The target is the magnesium and cobalt transport protein CorA from Chitinophagaceae.

Target sequence: MFEKNDKRRLYWLIDQYFSKQINGWTFCNEYYYSYSLEIKSDDLTDIEQSAFSELDKISSRYTDVEEDLIKYPGTYYNEEQLKQKILETKEKLQEQRRV

Starting nanobody, numbered sequentially along the chain: DVQLVESGGGLVQPGGSLRLSCAASESILSHRSNAWYRQGPGEQRELVAVIFKDGDTAYADSVKGRFTISRDNAKNMVYLLMSNLRPEDTAVYYCNRHYYEPWGQGTQVTVSS

Predicted starting complex, target first:
Amino acid sequence: MFEKNDKRRLYWLIDQYFSKQINGWTFCNEYYYSYSLEIKSDDLTDIEQSAFSELDKISSRYTDVEEDLIKYPGTYYNEEQLKQKILETKEKLQEQRRV
Amino acid sequence: DVQLVESGGGLVQPGGSLRLSCAASESILSHRSNAWYRQGPGEQRELVAVIFKDGDTAYADSVKGRFTISRDNAKNMVYLLMSNLRPEDTAVYYCNRHYYEPWGQGTQVTVSS
């Protein structure tokens, strides 16, 4: 729906994840395509940049391969860690919303 | 795009060095990470080294201190520099963008006296 260079796509991906329309793997790849490759930092507010950069630290290292989570401790994040960070991101962004 | 081509394998004596190359048909930064895997005779394929979008790396314990993954974004190349090679490093080596992509033919590394 949104183009990859549109910051609204980041919000849409969060909604798609919680509505179970996309899995964690798809979220992390599509998030990368927008946040890391296409969206310009000038288009983000300071709060958006802070929240999305924190999410990027987790999503860029997500894996659902249990063997690698075990063999490479401290390297990857699992689904529960991803889900929690996405939720924190959503809540942080909602706190900045005008009512 | 799923096209990653491995090269640089060969026969080398114990203690020797090789540099493997992985040529990508599109930007290597189009994915979150780039990795090298290997599969020895009768073994399962295992992750050997990974380089993430921010340049951080991780290595299997069996190769830590001897192998170095790197990339050249301008040339769309990922490398694996292997030093102080041992017979147990004998395997087919594959580059991939992390698990969910088709595997290539790989490049054979044989460490033998």

All the structures and binding effects that follow are predicted by computation, and none is measured.

## Round 1: Three sites in CDR2

Is predicted binding to CorA lower or higher after p.Lys53His/p.Asp56Glu/p.Ala58Phe? Much lower. In the starting design, our first parent, Lys53 lies against target Tyr32 and Ser60, hydrogen-bonds to Ser36 and forms a salt bridge with the target's Asp56. The binder's own Asp56 pairs with target Arg61, and Ala58 rests on target Tyr72 and Thr75. The variant cannot be placed reliably on CorA, and no single replacement can be blamed. The parent stays.

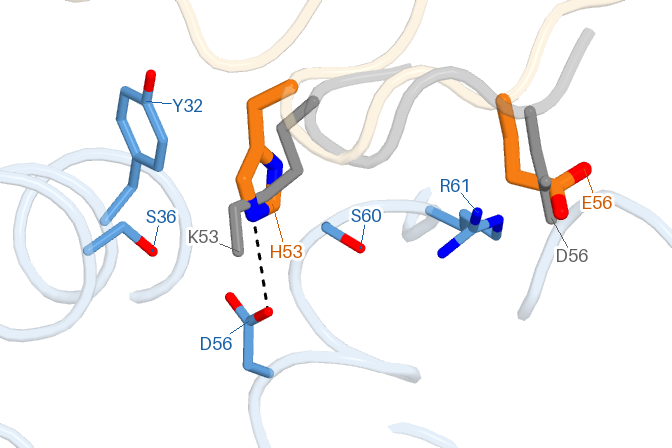
Replacements p.Lys53His/p.Asp56Glu, with old side chains gray, new ones orange, and target Tyr32, Ser36, Asp56, Ser60 and Arg61 blue. Only one of the repeated predictions is pictured each time, with dashes for its possible hydrogen bonds; a bond that most other predictions lack is treated as absent in the text.

## Round 2: From acid to amide

Is modelled binding gained or reduced with p.Asp54Asn? Sharply reduced. Asp54 in CDR2 makes a salt bridge with target Arg61. Asparagine has nearly the same shape but no charge, and with it no dependable complex emerges. That suggests the charge matters here, and Asp54 is kept.

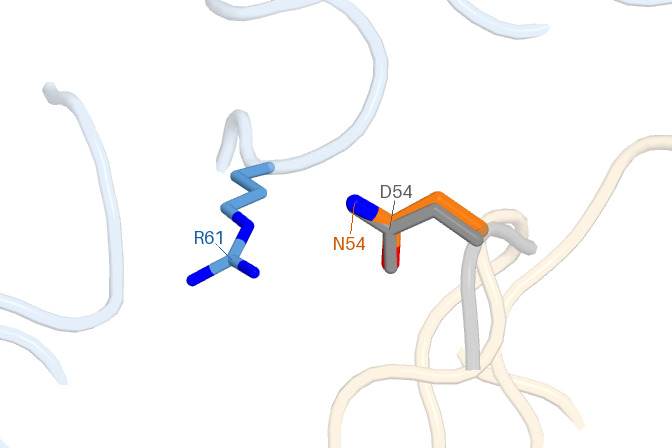
The p.Asp54Asn variant overlaid on the parent's pose, with target Arg61.

## Round 3: A serine and a tyrosine

Is the p.Ser30Asp/p.Tyr100Phe variant a weaker or stronger partner for CorA? Weaker, the prediction says, so it is dropped. Ser30 in CDR1 only grazes target Tyr32, Tyr33 and Leu37, and aspartate grazes just the two tyrosines. Tyr100 in CDR3 leans on target Trp25 and hydrogen-bonds to Asp64, whereas phenylalanine, lacking the hydroxyl, holds no lasting contact. That loss may contribute, though the two replacements are not separated.

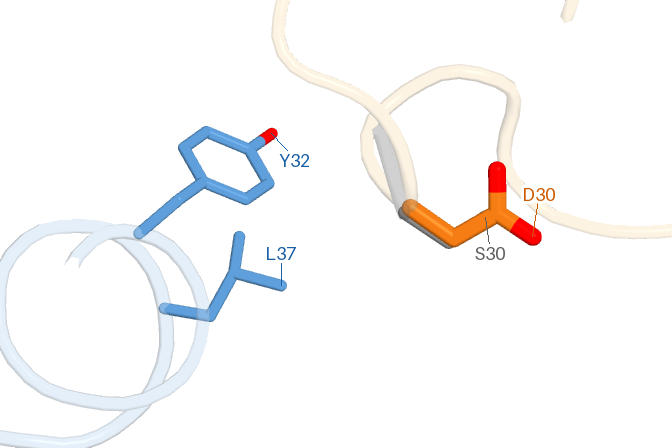
Replacement p.Ser30Asp with target Tyr32 and Leu37.

## Round 4: Across CDR2 and CDR3

Is computed binding lower or higher after p.Asp56Phe/p.His98Arg/p.Tyr99Phe? Far lower. In the parent, binder Asp56 pairs with target Arg61, His98 hydrogen-bonds to target Tyr76, and Tyr99 lies on target Val65 and Asp68, hydrogen-bonding to the latter. Phenylalanine can supply neither the salt bridge nor that last bond, and arginine is much longer than histidine. These remain possible causes, since the variant's position is uncertain. The parent stands.

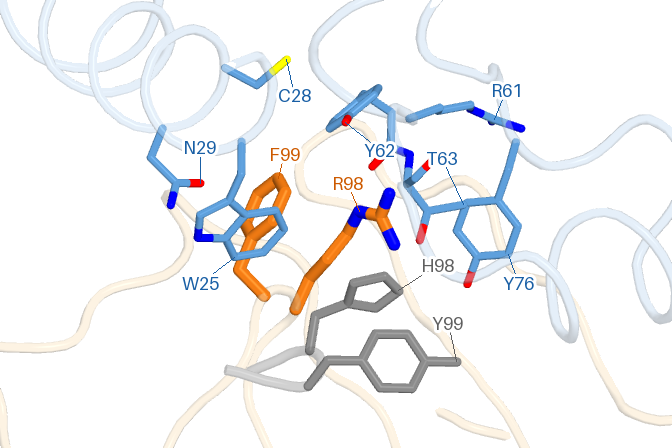
Replacements p.His98Arg/p.Tyr99Phe overlaid on the parent's pose, with target residues including Trp25, Thr63 and Tyr76.

## Round 5: Glutamine at 58

Does p.Ala58Gln bring a gain or a reduction in predicted binding? A large reduction. The methyl group of Ala58 in CDR2 sits against target Tyr72 and Thr75, while the glutamine variant finds no convincing fit. As this replacement comes alone, we can infer that a longer, polar side chain suits the spot poorly. Alanine remains.

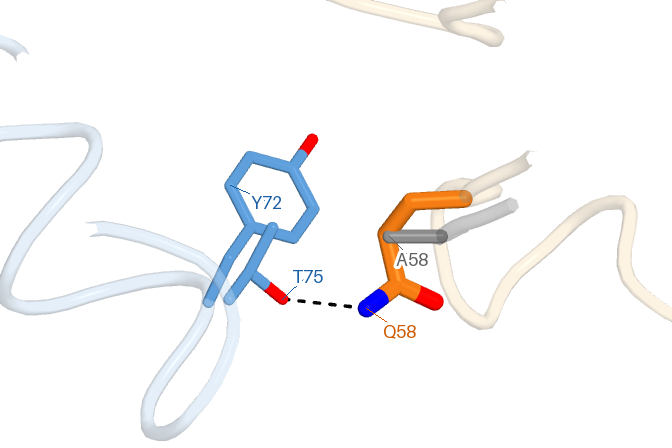
Replacement p.Ala58Gln with target Tyr72 and Thr75.

## Round 6: The CDR3 tyrosines

Does p.Tyr99Phe/p.Tyr100Leu make a weaker or stronger partner? Much weaker, by prediction, and the parent is retained. The binder's Tyr99 and Tyr100 hydrogen-bond to target Asp68 and Asp64, respectively. Both new side chains are purely hydrocarbon, plausibly a poor match for this acidic stretch, but there is no trustworthy structure in which to check.

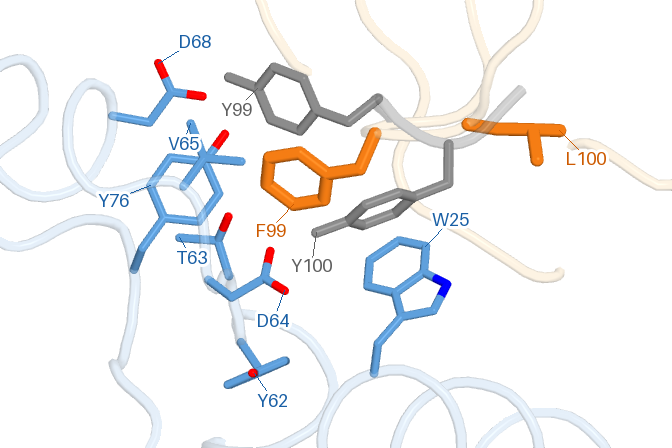
Replacements p.Tyr99Phe/p.Tyr100Leu overlaid on the parent's pose, with target residues including Trp25, Asp64, Val65 and Asp68.

## Round 7: One site in each loop

Is expected binding lower or higher after p.Arg32His/p.Phe52Gln/p.Tyr99Leu? Lower by a wide margin. Binder Arg32 lies along target Cys28, Tyr32 and Ser60, hydrogen-bonding to Asn29 and the backbone of Ser59 and Tyr62. Phe52 presses on target Arg61, Thr75 and Tyr76, and Tyr99 bonds to target Asp68. With all three patches altered, the variant has no well-defined placement, and we cannot apportion the damage. It is set aside.

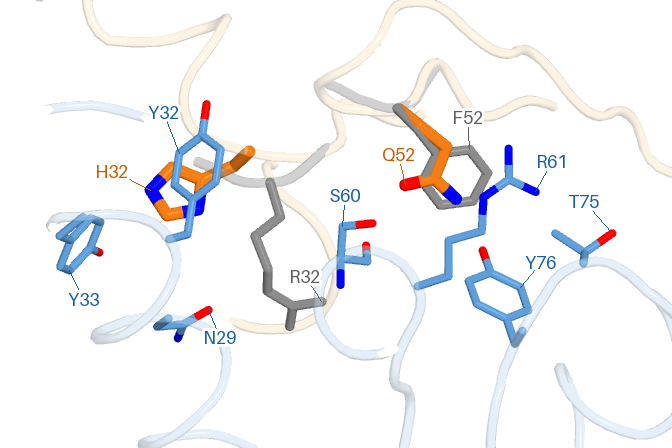
Replacements p.Arg32His/p.Phe52Gln overlaid on the parent's pose, with target residues including Asn29, Tyr32, Arg61 and Tyr76.

## Round 8: A carbon and an oxygen

Is predicted binding gained or reduced with p.Val50Ile/p.Ala58Ser? Greatly reduced. In CDR2, Val50 just brushes target Tyr76, and Ala58 meets target Tyr72 and Thr75. Each replacement adds only one heavy atom, yet no reliable complex results. Space may be tight near these target residues, though either change could be responsible. Neither is carried forward.

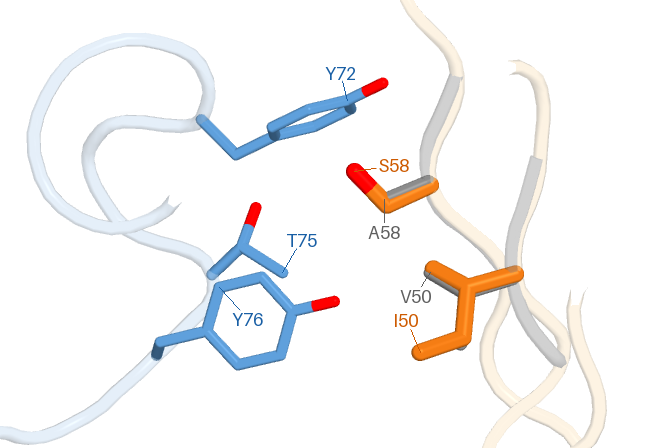
Replacements p.Val50Ile/p.Ala58Ser overlaid on the parent's pose, with target Tyr72, Thr75 and Tyr76.

## Round 9: Exchanging rings in CDR1

Is the p.His31Phe variant a weaker or stronger partner? Stronger, as modelled, and it becomes the parent. Binder residue 31 hydrogen-bonds to target Tyr32 through its backbone both before and after. The ring becomes larger and less polar, but the contacts do not explain the gain.

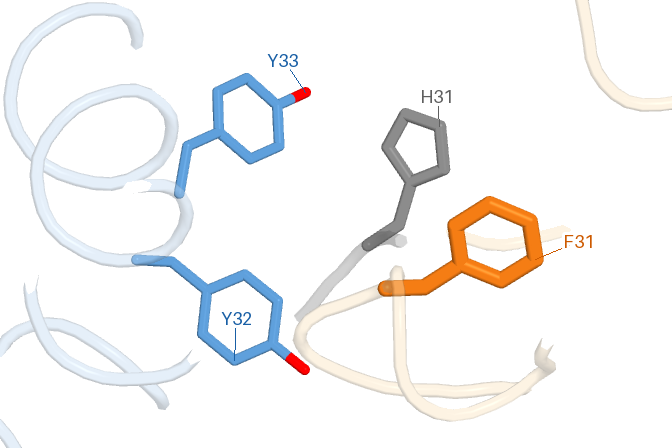
Replacement p.His31Phe with target Tyr32 and Tyr33.

## Round 10: Positions 31 and 58

Is computed binding lower or higher after p.Phe31Ser/p.Ala58Met? Much lower, so the parent holds. There, Phe31 makes its backbone bond to target Tyr32 and Ala58 touches target Tyr72; the variant's contacts are too uncertain to describe. Both replacements are suspects, as serine removes the ring just gained and methionine puts a long chain where glutamine fares badly.

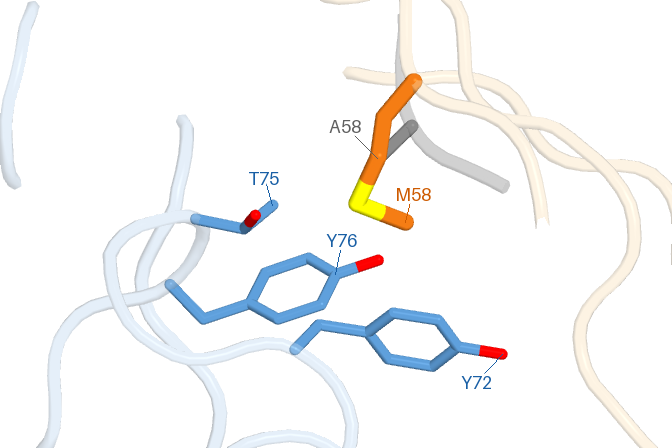
Replacement p.Ala58Met with target Tyr72, Thr75 and Tyr76.

## Round 11: Neighbors in CDR1

Is modelled binding gained or reduced with p.Phe31Ile/p.Arg32Thr? Heavily reduced. Threonine is probably too short to copy the bonds from binder Arg32 to target Asn29 and the backbone of Ser59, Ser60 and Tyr62. Two adjacent beta-branched residues might also disturb the loop that bonds to target Tyr32. Without a credible docked structure this is conjecture, and the parent is unchanged.

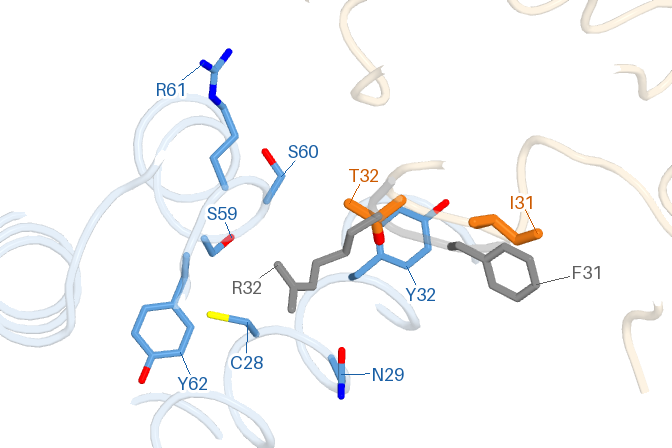
Replacements p.Phe31Ile/p.Arg32Thr with target residues including Asn29, Tyr32, Ser59, Ser60 and Tyr62.

## Round 12: Charges at 29 and 52

Does p.Leu29Arg/p.Phe52Glu give a weaker or stronger partner? A far weaker one is predicted, and it is discarded. Leu29 in CDR1 bonds to target Tyr32 through its backbone, which arginine could in principle also do. Phe52 uses its side chain against target Arg61, Thr75 and Tyr76, and glutamate lacks that broad nonpolar face. This makes position 52 the likelier cause, but the variant settles into no clear arrangement that would tell us.

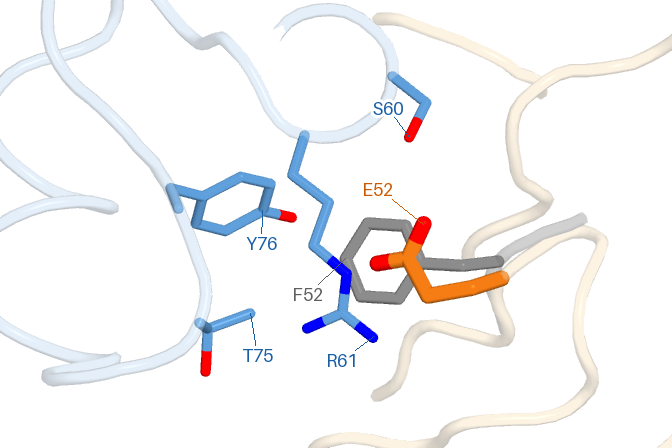
Replacement p.Phe52Glu overlaid on the parent's pose, with target Ser60, Arg61, Thr75 and Tyr76.

## Round 13: Charges at 99 and 100

Is predicted binding lower or higher after p.Tyr99Arg/p.Tyr100Arg? Higher, and this is the new parent. In CDR3, Arg99 keeps the tyrosine's contact with target Val65 and exchanges its hydrogen bond to Asp68 for a salt bridge. Arg100 gives up the packing against target Trp25 and only skims Asn29. Positive charge facing an acidic patch is a reasonable explanation, though the credit belongs to the pair.

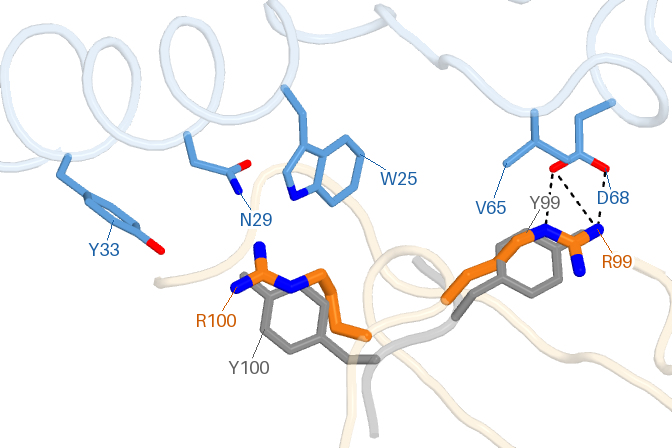
Replacements p.Tyr99Arg/p.Tyr100Arg with target Trp25, Asn29, Tyr33, Val65 and Asp68.

## Round 14: Proline, histidine and asparagine

Is expected binding gained or reduced with p.Arg32Pro/p.Lys53His/p.His98Asn? Gained, and all three pass into the parent. Pro32 in CDR1 still sits against target Tyr32 and Ser60, without arginine's hydrogen bonds or its contact with Cys28. His53 in CDR2 stays on target Tyr32, drops the bond to Ser36, and meets target Asp56 with a hydrogen bond in place of a salt bridge.

In CDR3, His98 by now lies on target Trp25 and Thr63, bonding to the latter. Asn98 keeps Trp25 and bonds to the backbone of target Tyr62, while binder Arg100 acquires a hydrogen bond to target Asn29. Compact side chains and a stiffer CDR1 may outweigh the lost bonds, but no replacement is tested alone.

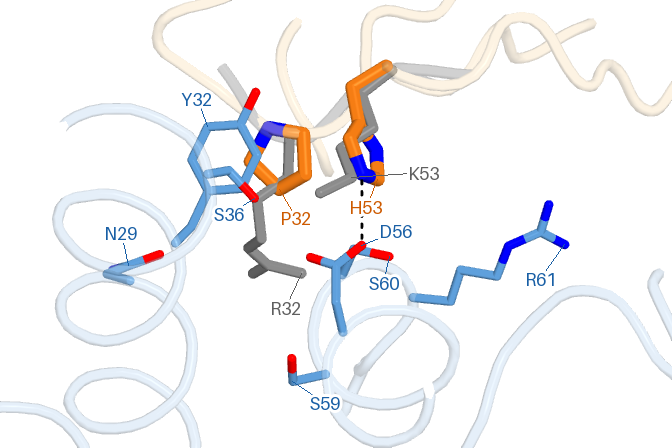
Replacements p.Arg32Pro/p.Lys53His with target residues including Asn29, Tyr32, Ser36, Asp56 and Ser60.

## Round 15: Asparagine at 99

Is the p.Arg99Asn variant a weaker or stronger partner? Far weaker, the computation suggests. Asn99 still touches target Val65, but the salt bridge to Asp68 is gone. Binder Ala58 also leaves target Tyr72, and Asn98 loses its bond to target Tyr62. A new salt bridge from Arg100 to target Asp64 does not make up the difference. Reaching Asp68 thus seems to be the main job of position 99, and arginine stays.

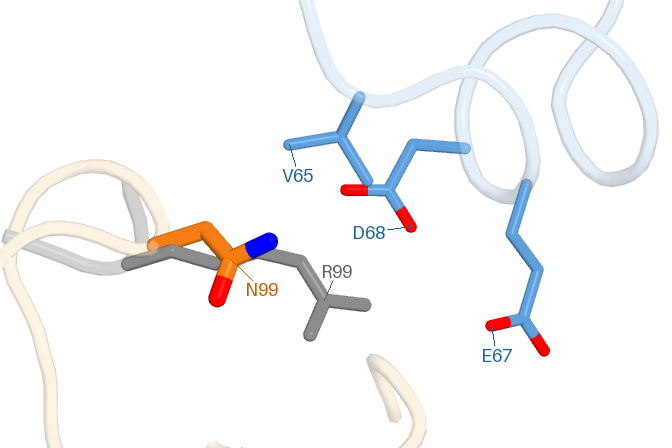
Replacement p.Arg99Asn with target Val65, Glu67 and Asp68.

## Round 16: Two acids and a hydroxyl

Is modelled binding lower or higher after p.Leu29Glu/p.Phe52Tyr/p.Asn98Asp? Much lower, leaving the parent in place. Glu29 preserves the backbone bond to target Tyr32. Tyr52 stays on target Arg61 but trades packing against Thr75 and Tyr76 for a bond to the Thr75 backbone. Asp98 keeps target Trp25, bonds to Thr63 instead of Tyr62, and brings negative charge close to Asp68. Binder Leu47 and Ala58 lose target Asp68 and Tyr72, respectively. Repulsion and lost packing may together outweigh a new salt bridge from Asp54 to target Lys57.

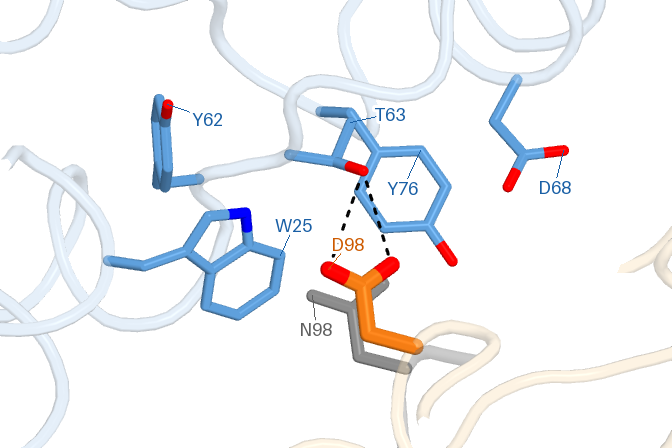
Replacement p.Asn98Asp with target Trp25, Tyr62, Thr63, Asp68 and Tyr76.

## Round 17: Redistributing the rings

Is computed binding gained or reduced with p.Phe52Glu/p.His53Phe/p.Arg100Phe? Steeply reduced, and the parent is kept. Glu52 only brushes target Gly74 and Thr75, losing the ring's packing. Phe53 exchanges histidine's contacts for packing against target Asp56, Lys57 and Ser60. Phe100 covers target Trp25, Cys28, Asn29 and Tyr32 without arginine's hydrogen bond. The whole binder shifts: its Val2 reaches target Leu37 and Glu38, its Asp1 nears that same acid, and its Leu29 and Pro32 lose their hold on target Tyr32. The new contacts seem a poor trade for the old.

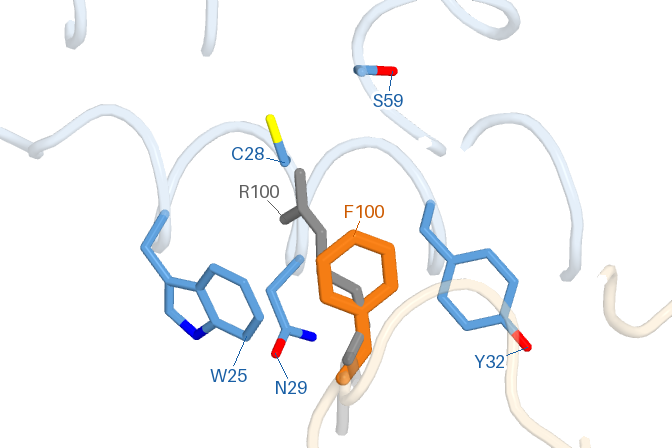
Replacement p.Arg100Phe, the parent overlaid on the variant's pose, with target Trp25, Cys28, Asn29, Tyr32 and Ser59.

## Round 18: Larger aromatics

Is the p.Val50Trp/p.Phe52Trp/p.Asn98Tyr variant a weaker or stronger partner? Weaker, as modelled, so it is not adopted. Where valine hardly reaches CorA, Trp50 lies on target Tyr72 and Thr75 and hydrogen-bonds to Tyr76. Tyr98 spreads over target Trp25, Thr63, Asp68 and Tyr76, bonding to Thr63 and Asp68 instead of Tyr62. However, Trp52 loses target Tyr76, and framework Leu47 loses both Asp68 and Tyr76. Binder Asp54 and Asp56 gain salt bridges to target Lys57, but Asp54 also nears the target's Asp56. The added bulk may displace packing worth more than it adds.

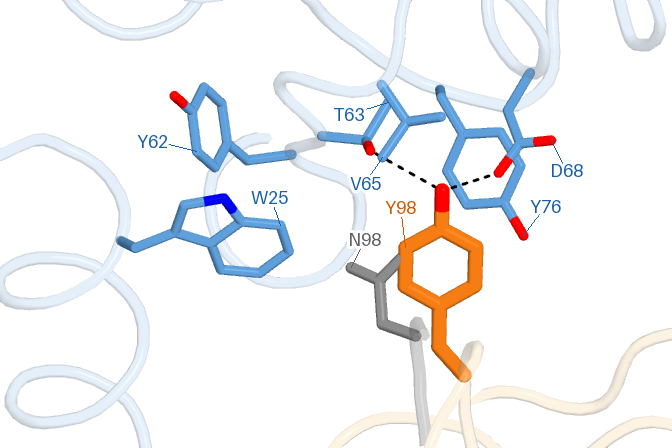
Replacement p.Asn98Tyr with target residues including Trp25, Thr63, Asp68 and Tyr76.

## What does CorA want from a binder?

The best design comes from round 14, carries p.His31Phe/p.Arg32Pro/p.Lys53His/p.His98Asn/p.Tyr99Arg/p.Tyr100Arg, and is predicted to bind far better than the start, with a confidently modelled interface.

Its sequence: DVQLVESGGGLVQPGGSLRLSCAASESILSFPSNAWYRQGPGEQRELVAVIFHDGDTAYADSVKGRFTISRDNAKNMVYLLMSNLRPEDTAVYYCNRNRREPWGQGTQVTVSS

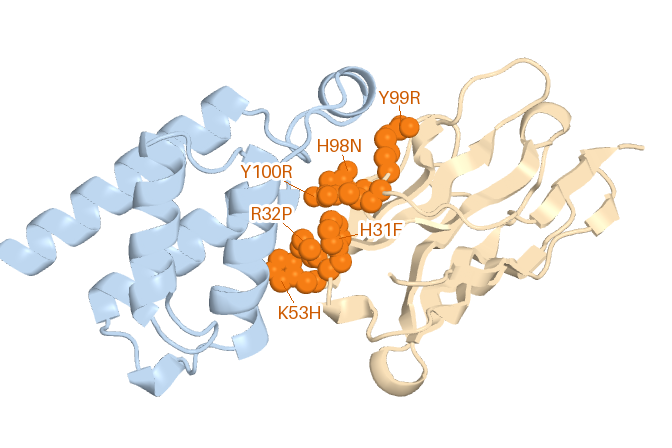
The whole final complex, with the target pale blue, the binder pale orange and side chains that differ from the start as orange spheres.

The predictions favor matched charges: binder aspartates at 54 and 56 on the side facing target Arg61, and arginine at 99 reaching target Asp68. Single replacements support this at 54 and 99, although only Asp56 bridges to Arg61 in the final model. They also favor close packing of binder Leu47, Phe52 and a small Ala58 around target Tyr72, Thr75 and Tyr76, with backbone bonds from Leu47 and Ala60 to Tyr72.

Around target Tyr32, the preferred binder has a backbone bond from Leu29, phenylalanine at 31, and the compact rings of Pro32 and His53. Neutral Asn98 meets target Trp25 and Tyr62, and Arg100 bonds to target Asn29. The choices at 32, 53, 98 and 100 are supported only in combination.

The predictions disfavor neutral amides at binder positions 54 and 99 and, mostly on evidence from combined replacements, anything larger than alanine at 58, polar side chains at 52, a charge at 98, and bulky rings that add contacts at the expense of existing ones.